Designing a minibinder against a DpnI domain-containing protein

The target was a bacterial DpnI domain-containing protein, and the sequence used may represent only one of its domains. Its site consisted largely of loops, bordered by short stretches of helix and strand. The binder was an 85-residue helical miniprotein that faced this site with its third helix. Every structure and binding effect described here was computed, and none was measured.

Target sequence: MNLHFNQNLAKNYKSPSQIIRVLSEDWVAKQSYCPNCDAEPLAEFTNNQPVADFYCANCNEQYELKSKQAKLSKIINDGAYDTMIERINSDNNPNFFFLTYSQEYSVNNFLVIPKHFFKPDMIVKRKPLSVTAKRAGWVGCNIDLRQVPESGKVFLV

Starting binder sequence: MSRFEELERRFMALYDELKGGEVDDDEFFVILKKLEKILEEFKKLFEKFDKKDSEEKYELYERKKNRMAFNLAEFRYIYEERISR

Modelled complex:
């Protein structure tokens, strides 16, 4: 298993969050495997509105990827609250990958948490965007991993 | 057949029993405890496996260890839900 991202994939991207998304998703697709049934590789969804980032073609389990530079924390910053709630409550809700990486774009930690551990009360709303500037209604969320026991965190790297 | 392969087969047989059968809470708990012991033994054996003997086998056994840990975590959670009503 190669622990380095393919940085050439980020040449056309300017946003740090988009760069890391592209690099980390490519790494998972090429280097990882299905934790549920050991099949490889994980496949990416072909539709514009996927429920998750990856699926296993053998057992059909789905996986969402969250990545962070530096240390794995007990509270993970994430995107849209409503999207995350819909994802967790869906019939085909995903398991979650958490990946941490170094300043040199190498993987430090890579773990999976089974879907069963994710409950709606773990998804905590952040304060909305500026109340006065935007009427978008977009609400970010944090993922509270403190409810997940150590046995629910399976380290793959 | 290696000890790793024997442990994995015992684990998967018991795991399949939980997946496919209607077992009561007492039997579920007993099987769950057996799965925990098998994984613990597998982990101890893996800690002693020298990567230089076979990098290919080291990676294979690591993946099997991780799969068993993932599957056990799922059923441990399911058991806790069942007994919580």
């Amino acid at each position: 298993m190669n622990l380095h991202f393919n940085q050439n994939l980020a040449k056309n991207y300017k946003s740090p969050s988009q760069i890391i998304r592209v690099l980390s998703e490519d790494w998972v697709a090429k280097q990882s495997y299905c934790p549920n049934c050991d099949a490889e590789p994980l496949a990416e969804f072909t539709n514009n509105q996927p429920v998750a980032d990856f699926y296993c073609a053998n057992c059909n389990e789905q996986y969402e990827l969250k990545s962070k530079q530096a240390k794995l924390s007990k509270i993970i910053n994430d995107g849209a609250y409503d999207t995350m709630i819909e994802r967790i409550n869906s019939d085909n809700n995903p398991n979650f990958f958490f990946l941490t990486y170094s300043q040199e774009y190498s993987v430090n930690n890579f773990l999976v948490i089974p879907k069963h551990f994710f409950k709606p009360d773990m998804i905590v709303k952040r304060k909305p965007l500026s109340v006065t500037a935007k009427r978008a209604g977009w609400v970010g969320c944090n993922i509270d991993l403190r409810q997940v026991p150590e046995s629910g965190k399976v380290f793959l790297v | 057949m290696s000890r790793f392969e024997e442990l994995e087969r015992r684990f998967m047989a018991l795991y399949d029993e939980l997946k496919g059968g209607e077992v009561d809470d007492d039997e579920f708990f007993v099987i769950l405890k057996k799965l925990e012991k098998i994984l613990e033994e597998f982990k101890k054996l893996f800690e002693k496996f020298d990567k230089k003997d076979s990098e290919e086998k080291y990676e294979l056994y690591e993946r099997k260890k991780n799969r068993m840990a993932f599957n056990l975590a799922e059923f441990r959670y399911i058991y806790e839900e069942r007994i919580s009503r």

Each variant was built on the best design so far, the incumbent, and compared with it. Mutated residues always belong to the binder, and the residues they touch to the target. Mutations came in pairs, so any explanation resting on one of them is an inference.

The first variant was F70Y/E81H. F70 lay against target P35, N36, N95, V112 and P114, while E81 only grazed K119. As a result of F70Y/E81H, predicted affinity was lost. Y70 kept most of the packing and hydrogen bonded to N95, and H81 remained peripheral. Burying a hydroxyl means stripping it of water, which may have cost more than the bond repaid.

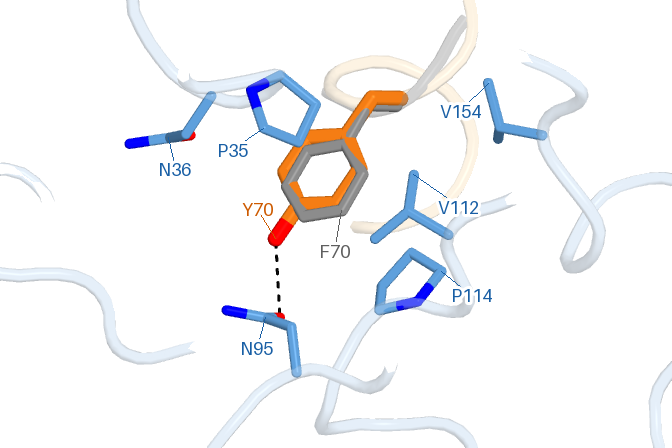
F70Y beside target P35, N36, N95, V112 and P114, with the old side chain gray, the new one orange and target residues blue. These views use one predicted model apiece and draw its polar contacts as dashes; the discussion ignores those that don't recur across predictions.

In R63S/E74Q, the outgoing R63 had touched target Y33, bonded to the D38 backbone and formed salt bridges with D38 and E40. E74 had rested on P114 and H116. The pair was predicted to leave binding about unchanged. S63 retained only Y33, Q74 added a hydrogen bond to N36, and binder R67 settled against D38. Either the gains offset the losses or the exposed salt bridges had been worth little.

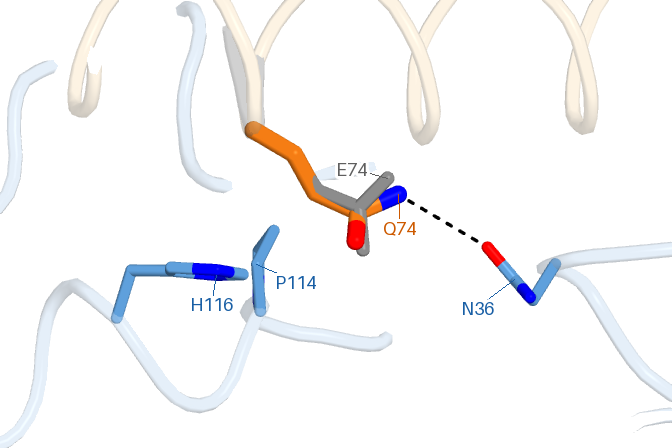
E74Q with target N36, P114 and H116.

E62L/E74K replaced E62, which had no stable target contact, and the same E74 beside P114 and H116. For predicted binding, the change was beneficial, and this variant became the incumbent. K74 hydrogen bonded to target N36 while staying on H116, L62 brushed L156, and binder N66 gained a bond to the L156 backbone. Lysine offers a flexible hydrogen-bond donor, and removing the glutamates may also have suited a site bearing the acidic D38 and E40.

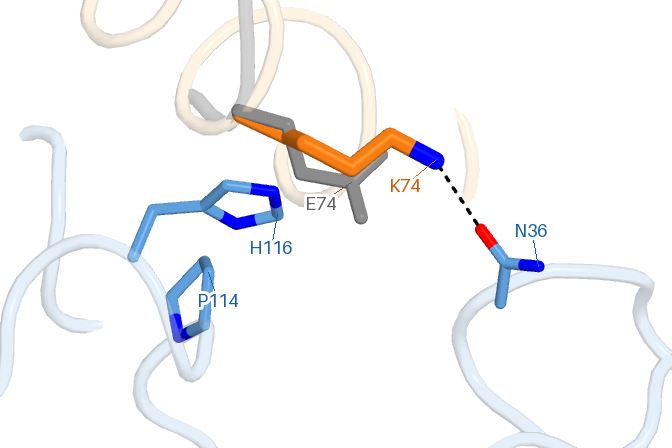
E74K with target N36, P114 and H116.

F70H/Y77S altered F70, in its pocket between target P35 and P114, and Y77, which lay on H116, F117 and K119. Predicted affinity was reduced. H70 exchanged N95 for V154, while S77 bonded to the H116 backbone but no longer reached K119. Binder E59 also lost its bond to the backbone of target M1. The smaller, more polar side chains probably buried less nonpolar surface.

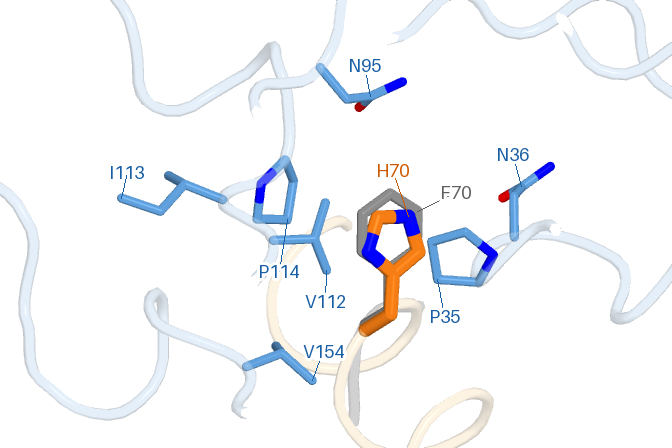
F70H with target P35, N36, N95, V112, P114 and V154.

R67K/F70L changed the same phenylalanine along with R67, which bonded to the target N36 backbone and touched C37. Against the incumbent, the computed outcome was negative for binding. K67 traded those contacts for a salt bridge to D38. L70 touched P35, P114 and V154 but missed N36, N95 and V112, and binder N71 lost its bond to the N36 backbone. Leucine seemed to fill the pocket less completely than a flat ring.

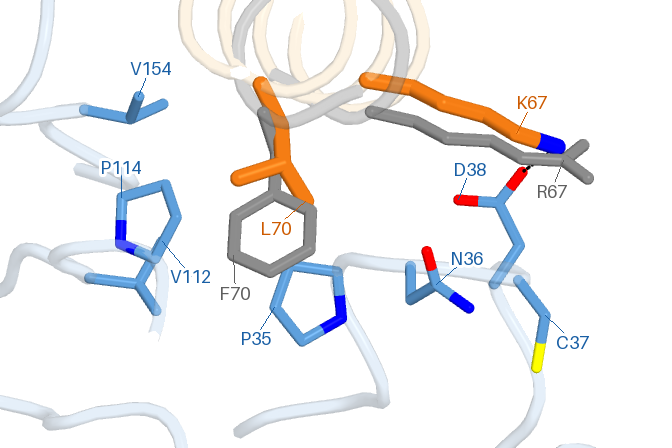
F70L and R67K with target P35, N36, C37, D38, V112, P114 and V154.

R67I/K74L put aliphatic side chains in place of R67, bonded to the backbone of target N36, and K74, bonded to N36 and resting on H116. This variant's predicted affinity decreased. I67 lay against Y33, P35 and D38, and L74 scarcely reached N36. Neither side chain can donate a hydrogen bond, and the new packing apparently did not compensate on this polar loop.

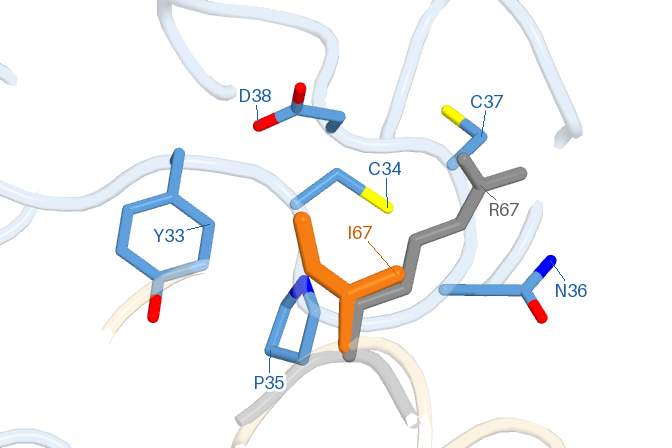
R67I with target Y33, P35, N36, C37 and D38.

R67Y/N71D replaced R67 and N71, each hydrogen bonded to the target N36 backbone. As a result, a great deal of predicted affinity was lost. Y67 leaned on P35 and D38, D71 made only glancing contact with P35 and N36, and neither kept its bond. Aspartate cannot normally donate to a backbone carbonyl, and the pair also made the binder more negative near D38, which probably compounded the loss.

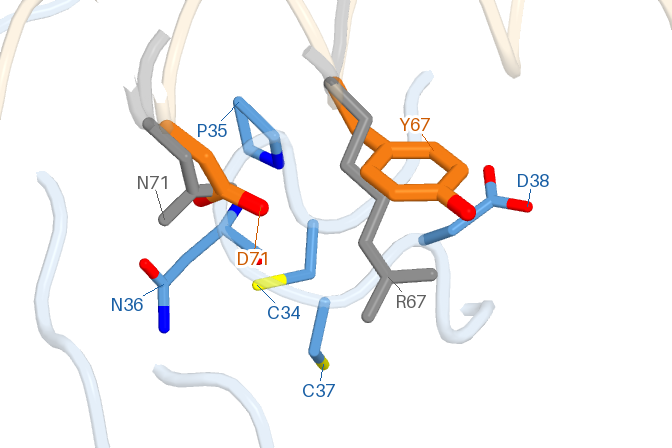
R67Y and N71D with target P35, N36, C37 and D38.

A69M/A73Q enlarged A69, which touched target V154, and A73, which touched F117. The pair was predicted to weaken binding. M69 stayed on V154 and Q73 reached S151 as well as F117, but binder N66, R76 and I78 lost interactions with target L156, S151 and H116, respectively. The larger side chains may have kept the helix from seating closely.

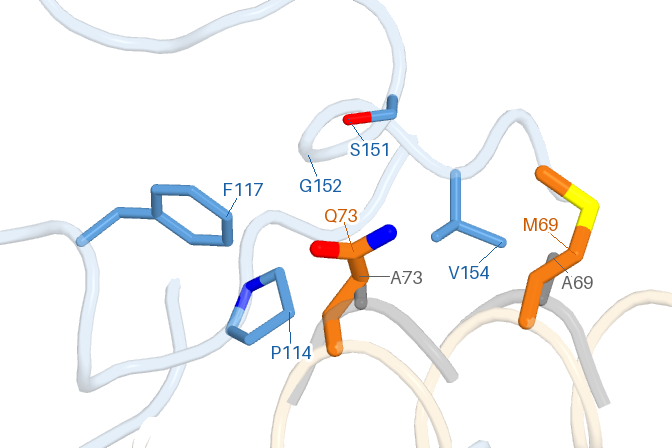
A69M and A73Q with target P114, F117, S151 and V154.

E59R/R63A changed E59, bonded to the backbone of target M1, and R63, which touched Y33 and paired with D38 and E40. As far as modelled binding went, it was beneficial, and the variant became the incumbent. R59 and A63 both lay against Y33, and binder R67 took up a salt bridge with D38. Binder N66 lost its bond to Y33, and A69 and A73 loosened their packing. The contacts do not fully explain the gain, although shedding another glutamate may have helped, and R63 again looked dispensable.

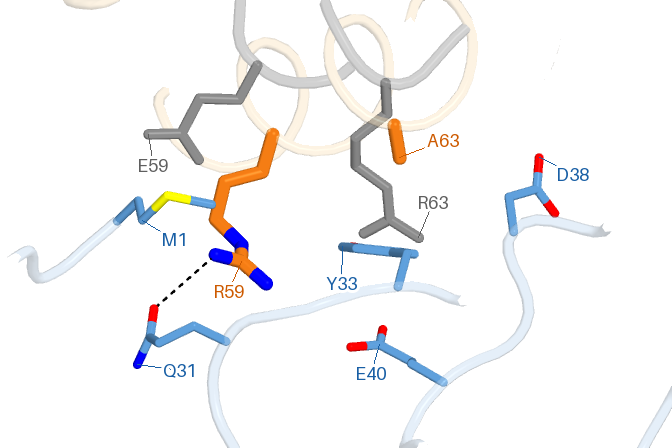
E59R and R63A with target M1, Q31, Y33, D38 and E40.

F70M/A73L replaced the pocket phenylalanine and A73, which now only skimmed target P114, F117, S151 and V154. Predicted affinity was sharply reduced. The binder could not be placed reliably, so no new contacts could be trusted. Losing the ring while adding bulk one turn away plausibly spoiled the fit.

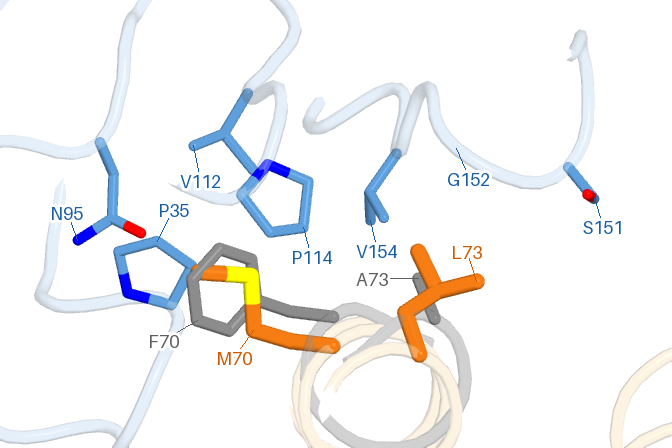
F70M and A73L with target P35, N95, V112, P114, S151 and V154.

F70R/Y77H changed F70 again, together with Y77, which lay on target H116 and F117 and bonded to K119 and the H116 backbone. The computed outcome was strongly negative for binding. The binder adopted another pose, with R70 on V154 and bonded to Y33 and the F155 backbone, while H77 had no lasting contact. A charged group was probably poorly accommodated in the largely nonpolar pocket.

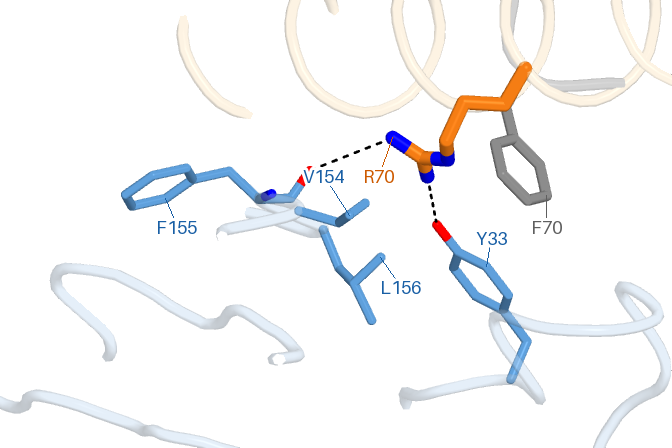
F70R with target Y33, V154, F155 and L156, the old binder superimposed on the new pose.

R67K/N71Q replaced R67, which bonded to the target N36 backbone, lay along N36 to D38 and paired with D38, and N71, also bonded to the N36 backbone. Predicted affinity was roughly maintained, and the incumbent stayed. K67 kept the packing and salt bridge without the backbone bond, while Q71 bonded to both the backbone and side chain of N36. Preserving a positive charge and an amide apparently sufficed.

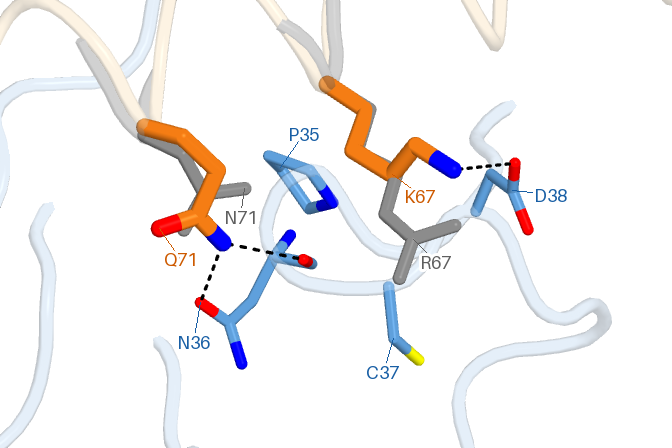
R67K and N71Q with target P35, N36, C37 and D38.

K64I/R67Y replaced K64 and R67, each salt bridged to target D38, with R67 also holding N36 and C37. With these mutations, predicted affinity was lost. I64 hardly met D38, and Y67 rested on it without holding N36 or C37. Leaving the carboxylate without these positive partners was the likely cost.

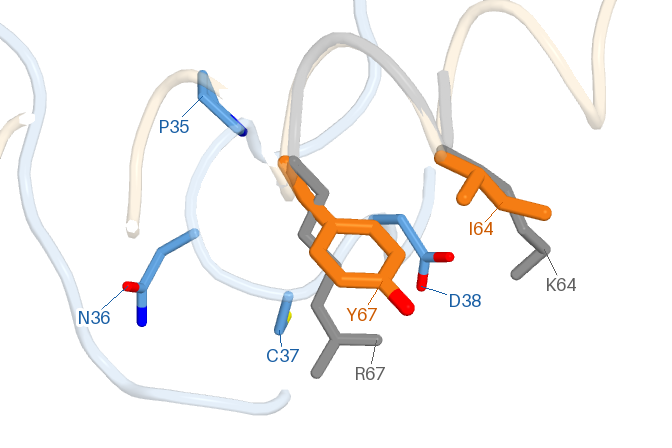
K64I and R67Y with target P35, N36, C37 and D38.

R59Y/K74R changed R59, which lay on target Y33, and K74, which bonded to N36 and touched P114 and H116. The pair was predicted to weaken binding greatly. Y59 moved to M1, and R74 retained only H116. Positive charge at 74 was seemingly not enough without the right geometry, though the contacts hardly explain so large a drop.

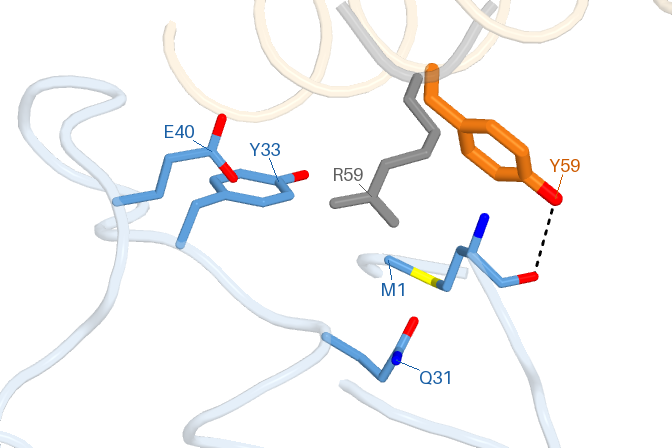
R59Y with target M1, Q31, Y33 and E40.

R59E/K74E restored the starting glutamates in place of R59, on target Y33, and K74, on N36, P114 and H116. For predicted binding, this was detrimental. E59 returned to M1, and E74 kept P114 and H116 but made no bond to N36. New hydrogen bonds from binder N66 and N71 did not make up the difference, consistent with a site that disfavored added negative charge.

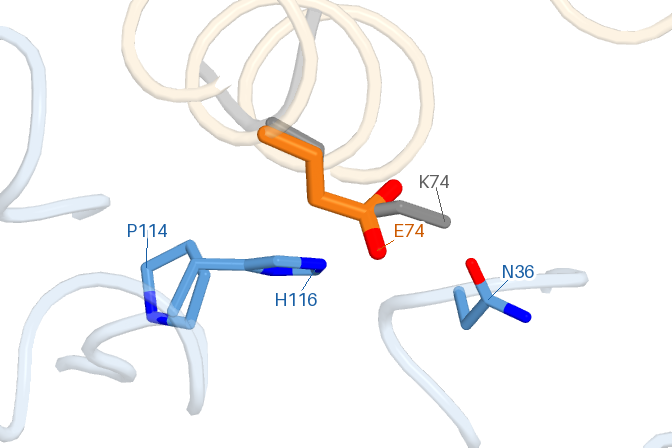
K74E with target N36, P114 and H116.

K64Y/K74E removed the lysine paired with target D38 and the lysine bonded to N36. Predicted affinity was reduced. Y64 merely brushed D38, and E74 again touched only P114 and H116. Binder R67 and Y77 also lost their bonds to the backbones of N36 and H116. Weaker charge complementarity and fewer polar links probably both contributed.

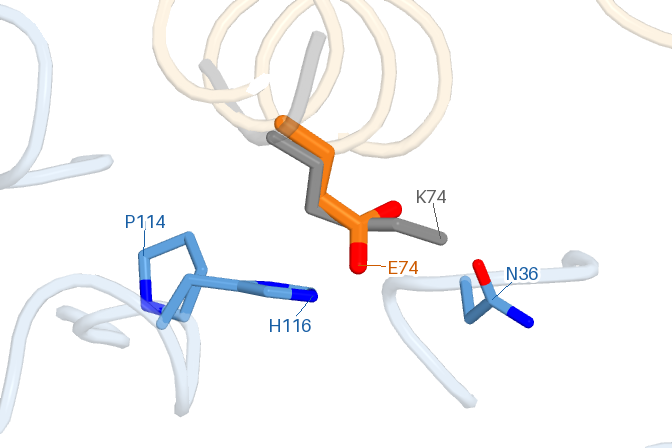
K74E with target N36, P114 and H116.

Y15G/F70W replaced Y15, a first-helix residue that grazed target N36, and F70 in its pocket. The computed outcome was strongly negative for binding. G15 had no persistent contact. W70 kept the pocket contacts and bonded to N36, but binder K64 lost its salt bridge and R67 its backbone bond. The larger ring may have displaced the loop interactions, or glycine may have destabilized the binder's first helix.

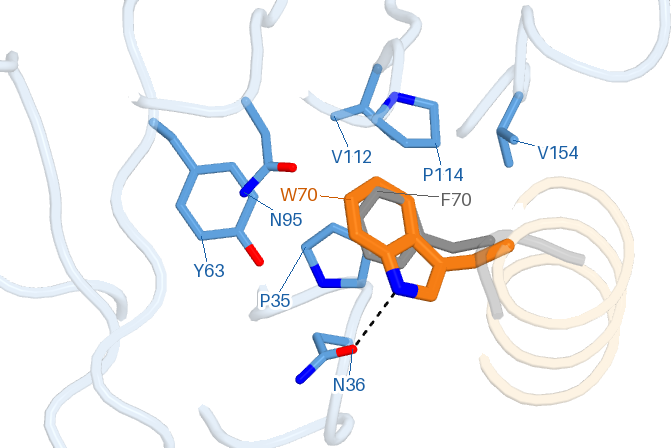
F70W with target P35, N36, N95, V112, P114 and V154.

The best design overall was the incumbent carrying E59R/E62L/R63A/E74K. It had a confidently modelled interface and was predicted to bind better than the starting design.

Final binder sequence: MSRFEELERRFMALYDELKGGEVDDDEFFVILKKLEKILEEFKKLFEKFDKKDSEEKYRLYLAKKNRMAFNLAKFRYIYEERISR

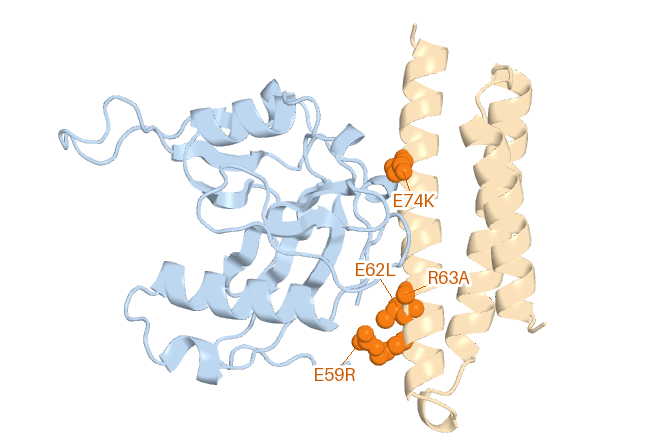
The final complex, with the target pale blue, the binder pale orange and side chains that differ from the start as orange spheres.

The predictions favored a third helix anchored by F70 against target P35, N36, N95, V112 and P114. Every variant that replaced it fared worse, although each carried a second mutation. They also favored keeping Y77 on target H116 and F117, and small side chains at binder 69 and 73, where the helix ran close to the target.

Around target N36 and D38, the predictions favored hydrogen-bond donors and positive charge: lysine at binder 64 and 74, arginine at 67 and asparagine at 71, with K67 and Q71 tolerated together. Binder R59 and A63 suited target Y33, while L62 and N66 met target M1 and L156, respectively. The changes to avoid, by these predictions, were acidic residues at 59, 71 or 74, nonpolar or aromatic replacements at 64 and 67, and leucine or arginine at 74.